Q: The target is a winged helix-turn-helix domain-containing protein from Hyphomicrobiales, possibly just one domain of it, and the binder is a 93-residue minibinder.

Target sequence: MSNPRVAVDLPTNTVRIGEMSVQTTPTVAELIHCLAADAPQPVALDLLIARLAGWRKPMEAVTLRSHITAARKTIGPLGAEIVNIRAKGWYLKVPA

Starting binder: MSFKKLSEEDVKFLAEIMRLIDPDTKITEEDIRKAFEGDESAILKLASEYEKAKKKGSSGKGKEILKNPIIKHAFTKLGTFLQYEIKKIKKAQ

In silico complex, binder last:
Amino acid sequence: MSNPRVAVDLPTNTVRIGEMSVQTTPTVAELIHCLAADAPQPVALDLLIARLAGWRKPMEAVTLRSHITAARKTIGPLGAEIVNIRAKGWYLKVPA
Amino acid sequence: MSFKKLSEEDVKFLAEIMRLIDPDTKITEEDIRKAFEGDESAILKLASEYEKAKKKGSSGKGKEILKNPIIKHAFTKLGTFLQYEIKKIKKAQ
Repeated sequence: MSNPRVAVDLPTNTVRIGEMSVQTTPTVAELIHCLAADAPQPVALDLLIARLAGWRKPMEAVTLRSHITAARKTIGPLGAEIVNIRAKGWYLKVPA
Repeated sequence: MSFKKLSEEDVKFLAEIMRLIDPDTKITEEDIRKAFEGDESAILKLASEYEKAKKKGSSGKGKEILKNPIIKHAFTKLGTFLQYEIKKIKKAQ
């Protein structure tokens, strides 16, 4: 089930958590959108890469992790976290 | 979803991947082009053929083809597109 307190508007690259929002980059918005859709179920590394990378150029894991870091910086002020579950991936955690 | 219209090179690439994994596939370049333009009939056809190809990719020659990391990546990415589009179609019903 998706969390109704989280919305991502990809055309405007805007992430809303509760009543707060932030505009970000297309890559970070897509990453958060993907995590929000499955939360609290973790999304595996290869699925995140599949969503973010182009058709012919798989992204390196280090590059994905840098996008995770950027995403954490983007949504931290809104009170949200991106939690890593070893061997399973990442999920979006939104405060109650 | 932010999937944009495919370039002709991407259309040809995806069609070739489908044919490599499932030589009997009924998917054409036009089907792929239309699916990424939002045509529901094309999306449903591509989803059906993707599942057939996925079955063939679990063994035999399909499995060997999916060992190529570029092919595996593109096939996985196609799966995420189709999953998203099928959810949209079911919500609209």

Where is the site?

A: It centres on the target's helical stretch from D46 to R51 and the following loop, A53 to M59. All structures and outcomes here are computed predictions, untested by experiment.

Q: Each step makes substitutions in the incumbent, the best binder so far. The first is F to N at position 13, in helix 1, where F13 rests against target R56. Is predicted binding less or more avid?

A: About equally avid. N13 has no steady contact, and binder E9 and I70 also let go of R56, so those contacts appear dispensable.

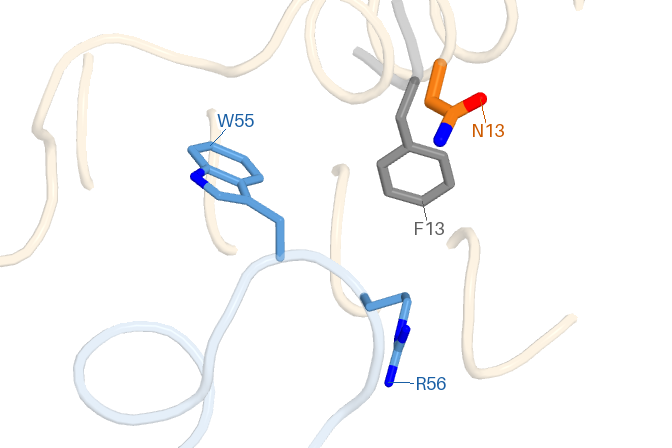
F to N at position 13 near target W55 and R56, with the old side chain gray, the new one orange and target residues blue. Each close-up shows one of several predicted models, with close polar atoms joined by dashes; the text goes by what most predictions agree on, which may be fewer bonds.

Q: P to D at position 69, in helix 5, replaces a proline that grazes target P58. True or false: predicted binding weakens.

A: False; it is roughly equal. D69 also just grazes P58, and a new salt bridge from binder K87 to target D38 brings no evident benefit.

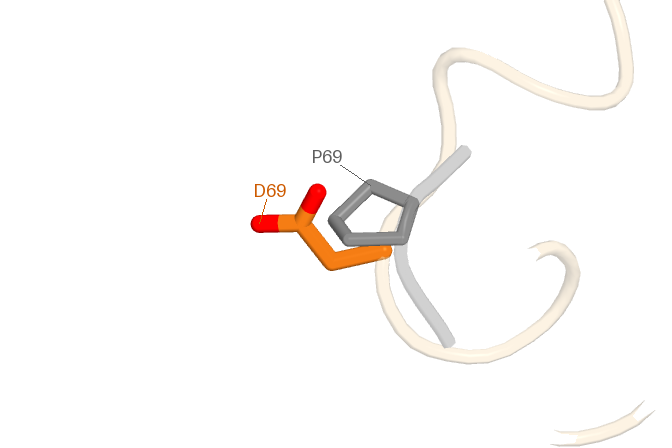
P to D at position 69, with no target residue close enough to draw.

Q: Binder K77, in helix 5, hydrogen-bonds to the backbone of target A50 and A53 and lies against A50, G54 and W55. Is K to E at position 77 predicted to bind worse?

A: Yes, worse. E77 keeps the A50 bond and touches A50 and W55, but loses A53 and G54, while contacts elsewhere rearrange. A negative charge may be unwelcome near target D46.

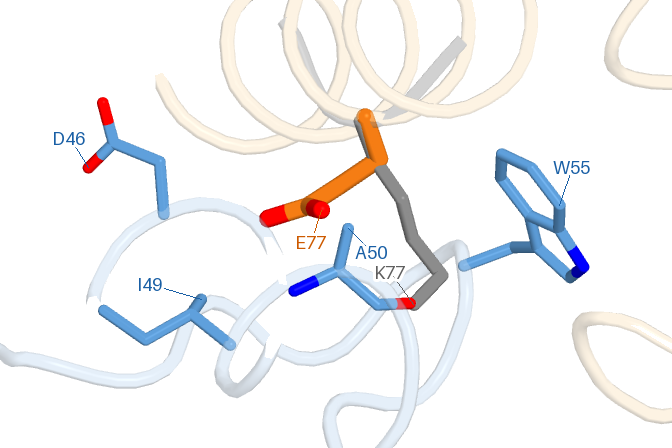
K to E at position 77 near target D46, I49, A50 and W55, with the old binder laid onto the new pose.

Q: A to Q at position 74 changes a helix 5 residue that skims target W55. Would it be worth keeping?

A: No, predicted binding declines. Q74 meets W55 more fully, but binder E9 and I70 lose target R56, and new polar contacts form elsewhere. The longer side chain may crowd the target loop.

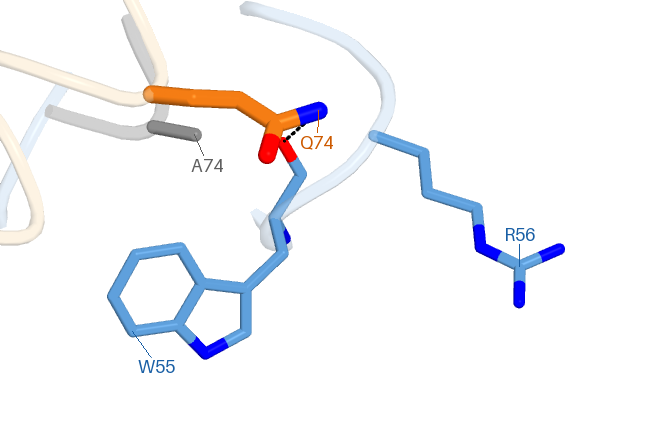
A to Q at position 74 near target W55 and R56.

Q: Binder S2, in the opening loop, brushes target L10 and E30. Is modelled binding lower or higher after S to Y at position 2?

A: Essentially the same. Y2 settles against target L10 and H33, contacts that may be too peripheral to matter.

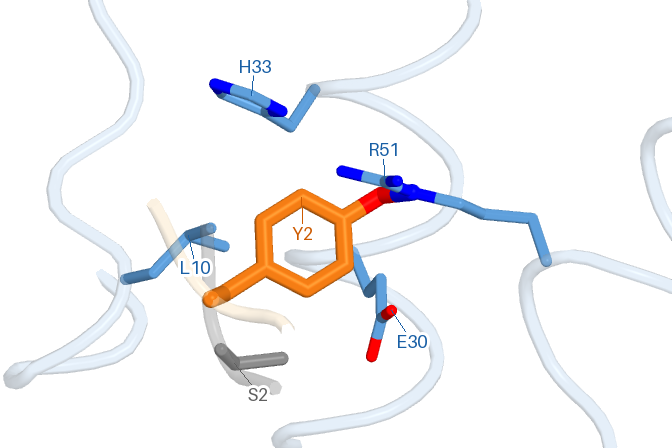
S to Y at position 2 near target L10, E30, H33 and R51.

Q: K to S at position 77 comes with L to Q at position 78. K77 bonds to the target backbone, and L78 touches target W55. Predicted verdict?

A: Strongly detrimental. No reliable binding arrangement emerges, so there are no contacts to interpret, and this step alone cannot apportion blame.

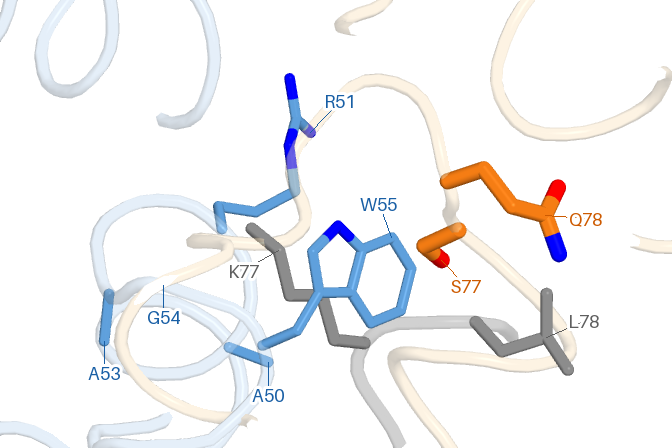
K to S at position 77 and L to Q at position 78, laid onto the earlier pose near target A50, G54 and W55.

Q: L to Y at position 6 replaces a loop leucine lying against target W55. Is binding expected to be less or more avid?

A: About equally avid. Y6 only grazes W55, and binder T80 loses target R51 while E9 loses R56. Close packing by this leucine seems unnecessary here.

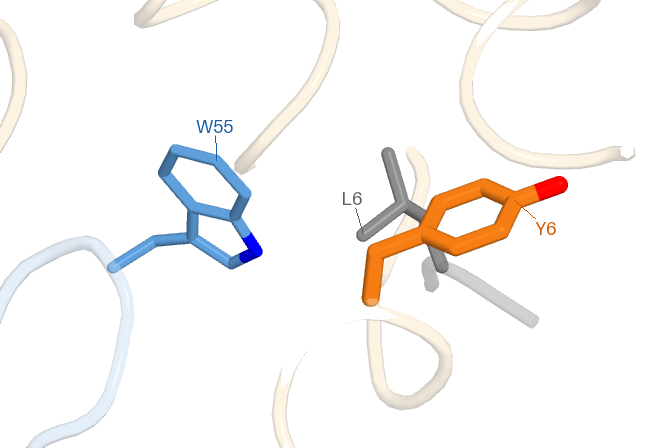
L to Y at position 6 near target W55.

Q: Binder H73, in helix 5, touches target I49 and P58 and hydrogen-bonds to the G54 backbone. True or false: H to I at position 73 weakens predicted binding.

A: True, and greatly. The binder can no longer be placed with confidence. Isoleucine's branched side chain cannot hydrogen-bond, so histidine's flat, polar ring probably matters.

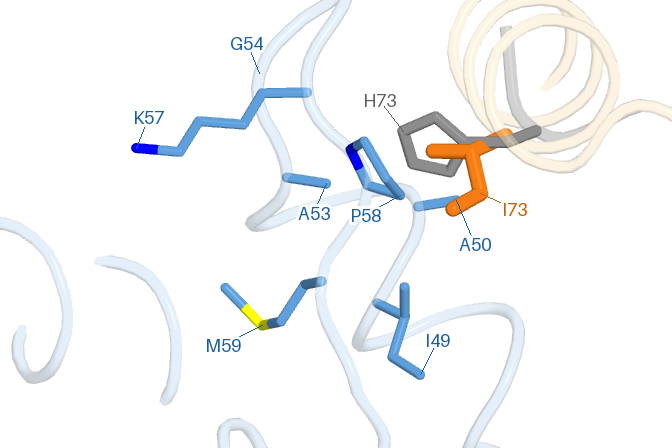
H to I at position 73 near target I49, G54 and P58.

Q: F to V at position 3 changes a loop residue in light contact with target R51 and W55. Is predicted binding worse?

A: No, comparable. V3 makes no steady contact, and binder H73 gains target A50. The ring apparently contributes little in this incumbent.

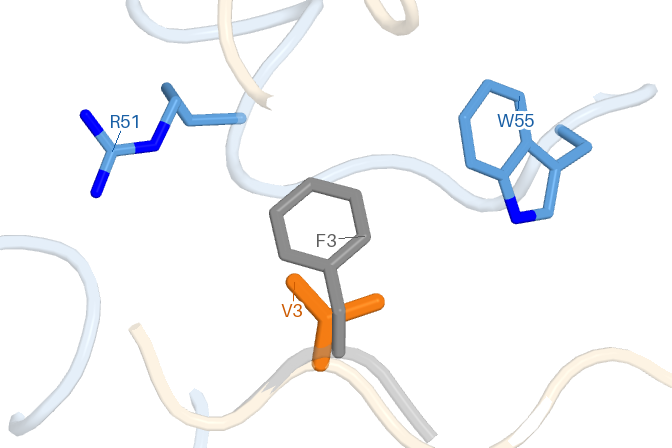
F to V at position 3 near target R51 and W55.

Q: F to M at position 36, in helix 2, comes with K to V at position 77. Both old residues touch target W55, and K77 bonds to A50 and A53. Is the pair worth keeping?

A: No, predicted binding declines. Both new residues reach W55, but position 77 loses its hydrogen bonds and the binder shifts, trading helix 5 contacts for opening-loop ones. Neither substitution can be singled out.

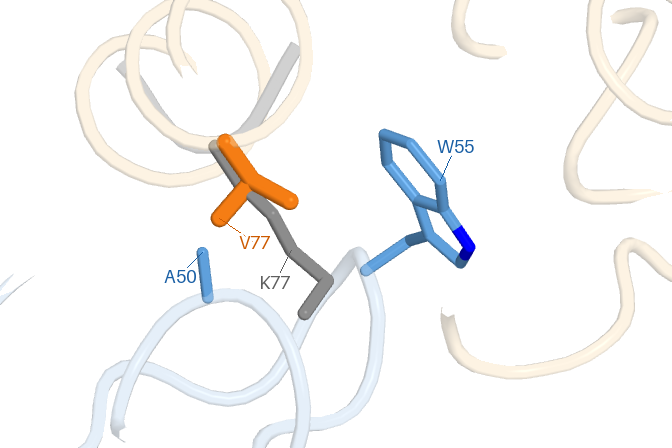
K to V at position 77 near target A50 and W55, with the old binder laid onto the new pose.

Q: In helix 1, binder D10 and L14 touch target W55, and D10 forms a salt bridge with R56. Is computed binding lower or higher after D to E at position 10 with L to V at position 14?

A: Essentially the same. Both still touch W55. The R56 bridge disappears, perhaps offset by gains such as binder F13 meeting W55.

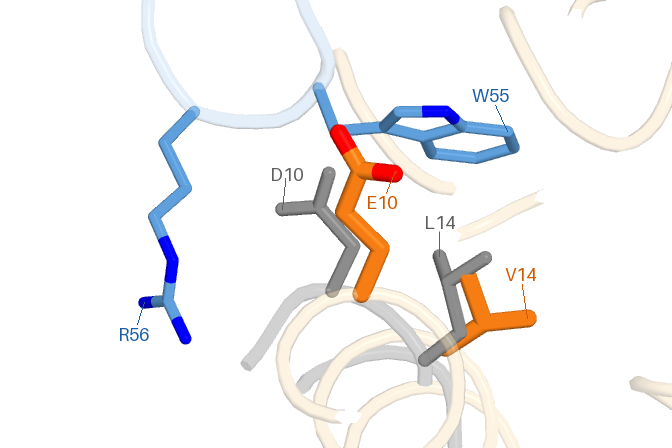
D to E at position 10 and L to V at position 14 near target W55 and R56.

Q: H to E at position 73 and K to T at position 77 replace residues that both bond to the target backbone. Predicted verdict?

A: Strongly detrimental, with no dependable placement of the binder. Losing the histidine is a plausible cause, given the isoleucine result, but threonine may contribute.

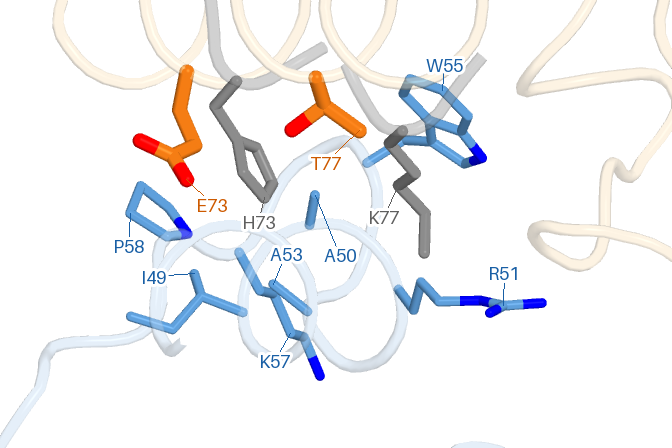
H to E at position 73 and K to T at position 77 near target I49, A50, W55 and P58.

Q: K to H at position 77 puts a ring where lysine meets target A50, A53, G54 and W55. Is predicted binding less or more avid?

A: Far less avid. No trustworthy arrangement remains to inspect, though a rigid ring may fit poorly between A50 and W55.

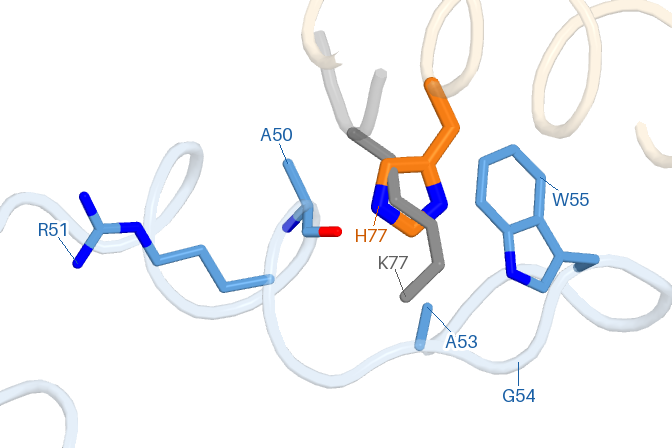
K to H at position 77 near target A50, A53, G54 and W55.

Q: K to S at position 77, alone, replaces that same backbone-bonding lysine. True or false: predicted binding weakens.

A: False; it tightens, and this becomes the incumbent. S77 sits against target A50 and W55 without the lysine's bonds. Binder H73, T76 and L78 give up some packing, but F3 now meets target L47 and A50 and makes a backbone hydrogen bond to R51. A small residue probably leaves room for the opening loop. This also implicates L to Q at position 78 in the earlier paired decline.

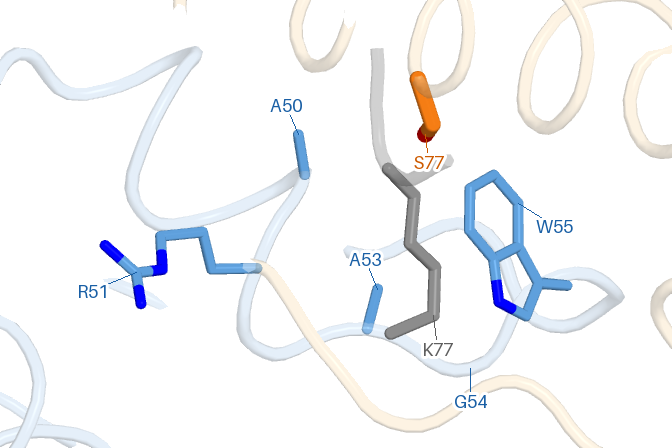
K to S at position 77 near target A50, R51 and W55.

Q: With S77 carried forward, I to V at position 17 alters a helix 1 residue with no steady target contact. Is predicted binding worse?

A: No, comparable. V17 has no steady contact either, so this small trim seems to go unnoticed.

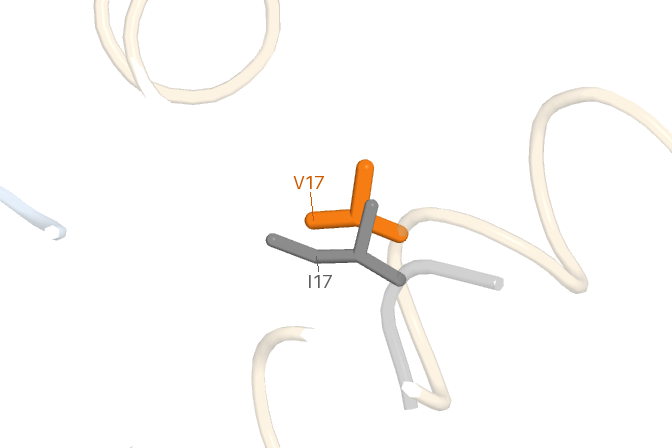
I to V at position 17, with no target residue close enough to draw.

Q: L to P at position 6 replaces the loop leucine against target W55. Would it be worth keeping?

A: No, predicted binding declines. P6 only skims W55, binder F3 loses its bond to target R51, and binder K4 loses target A50. Since tyrosine is tolerated earlier with similarly light contact, proline's constraint on the backbone is the likelier cause.

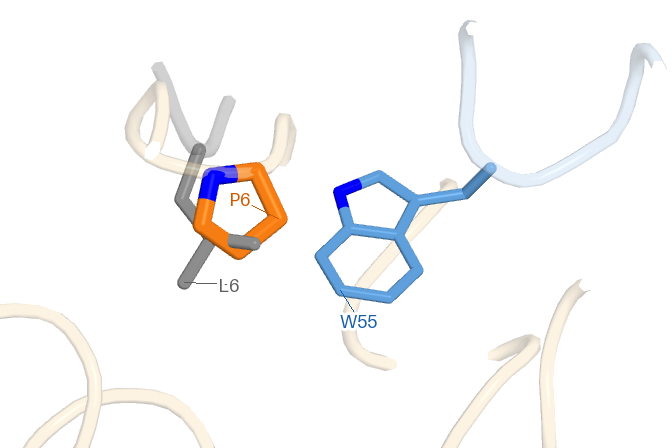
L to P at position 6 near target W55.

Q: In the incumbent's opening loop, K4 hydrogen-bonds to the backbone of target A50 and A53 and touches A50, R51 and W55. Is modelled binding lower or higher after K to P at position 4?

A: Much lower. P4 touches target R51 and G54 but makes neither bond, and the backbone bonds from binder F3 to R51 and K5 to W55 vanish. K4 seems to fill the role K77 has in the starting design, and proline probably both removes that and distorts the loop.

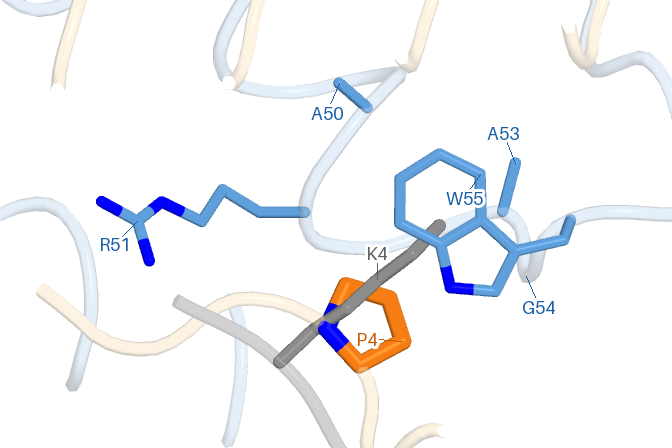
K to P at position 4 near target A50, R51, A53, G54 and W55.

Q: T to K at position 76 changes a helix 5 residue that now has no steady target contact. Predicted verdict?

A: Beneficial, giving a new incumbent. K76 forms a salt bridge with target D46, presumably because lysine has the reach and positive charge that threonine lacks.

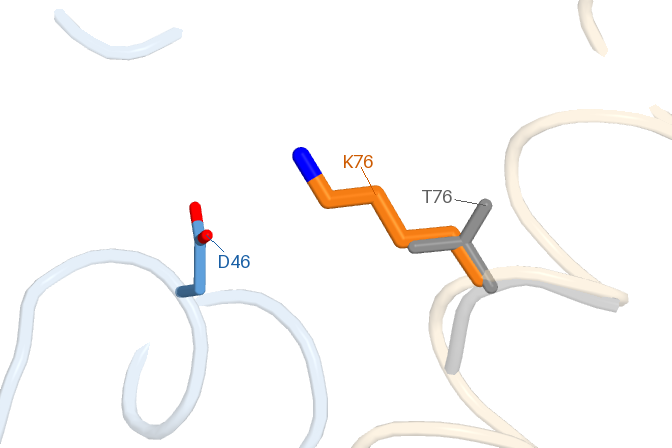
T to K at position 76 near target D46.

Q: S to K at position 59 comes with T to L at position 80. Loop residue S59 has no steady contact, while T80, in helix 5, touches target L47 and A50. Is predicted binding less or more avid?

A: More avid, and both are kept. L80 covers target D46, L47 and A50, and binder K76 now also lies against D46, though binder H73 loses target K57 and Y84 loses L47. K59 makes no steady contact, so leucine's larger nonpolar surface is a plausible explanation, but the two substitutions are not separated.

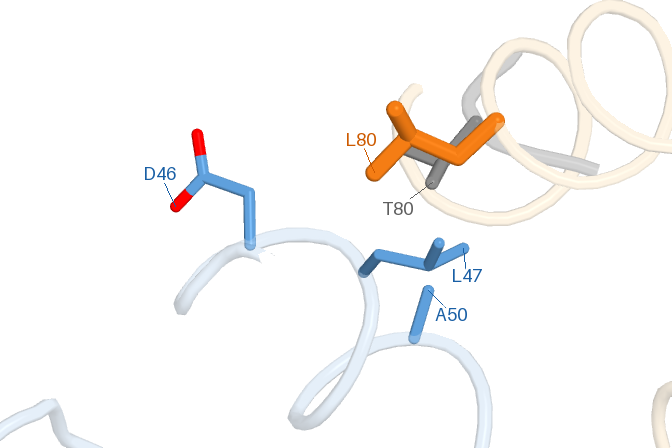
T to L at position 80 near target D46, L47 and A50.

Q: Which design is best overall?

A: The one carrying K59, K76, S77 and L80. It is predicted to bind far better than the start, with a confidently modelled interface.

Final binder: MSFKKLSEEDVKFLAEIMRLIDPDTKITEEDIRKAFEGDESAILKLASEYEKAKKKGSKGKGKEILKNPIIKHAFKSLGLFLQYEIKKIKKAQ

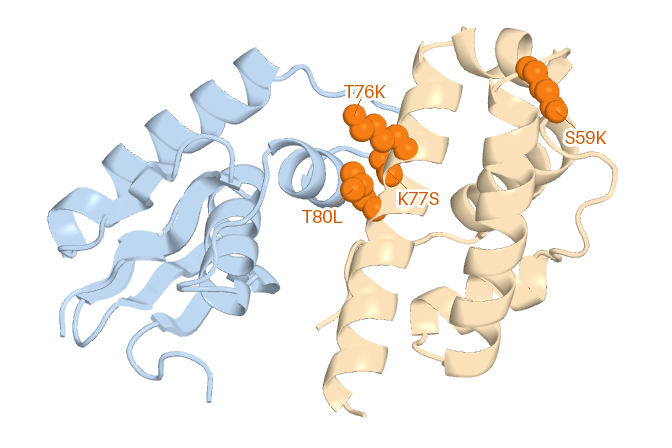
The final complex, with the target pale blue, the binder pale orange and side chains that differ from the start as orange spheres.

Q: What does this target want from a binder?

A: The predictions favor a helix and a loop sharing the site. On helix 5, they favor histidine at 73 for the target's G54 backbone and P58, a positive side chain at 76 for D46, and a small serine at 77 against A50 and W55. Leucine at 80 over target L47 is favored too, at least alongside K59.

In the binder's opening loop, they favor lysine at 4 bonding to the backbone of target A50 and A53, with its neighbours making backbone bonds to R51 and W55. Binder L6, D10, L14 and F36 also surround W55, though positions 6, 10 and 14 tolerate some change.

They disfavor proline at 4 or 6, replacing H73, glutamine at 74 or probably 78, and glutamate, histidine or possibly valine at 77.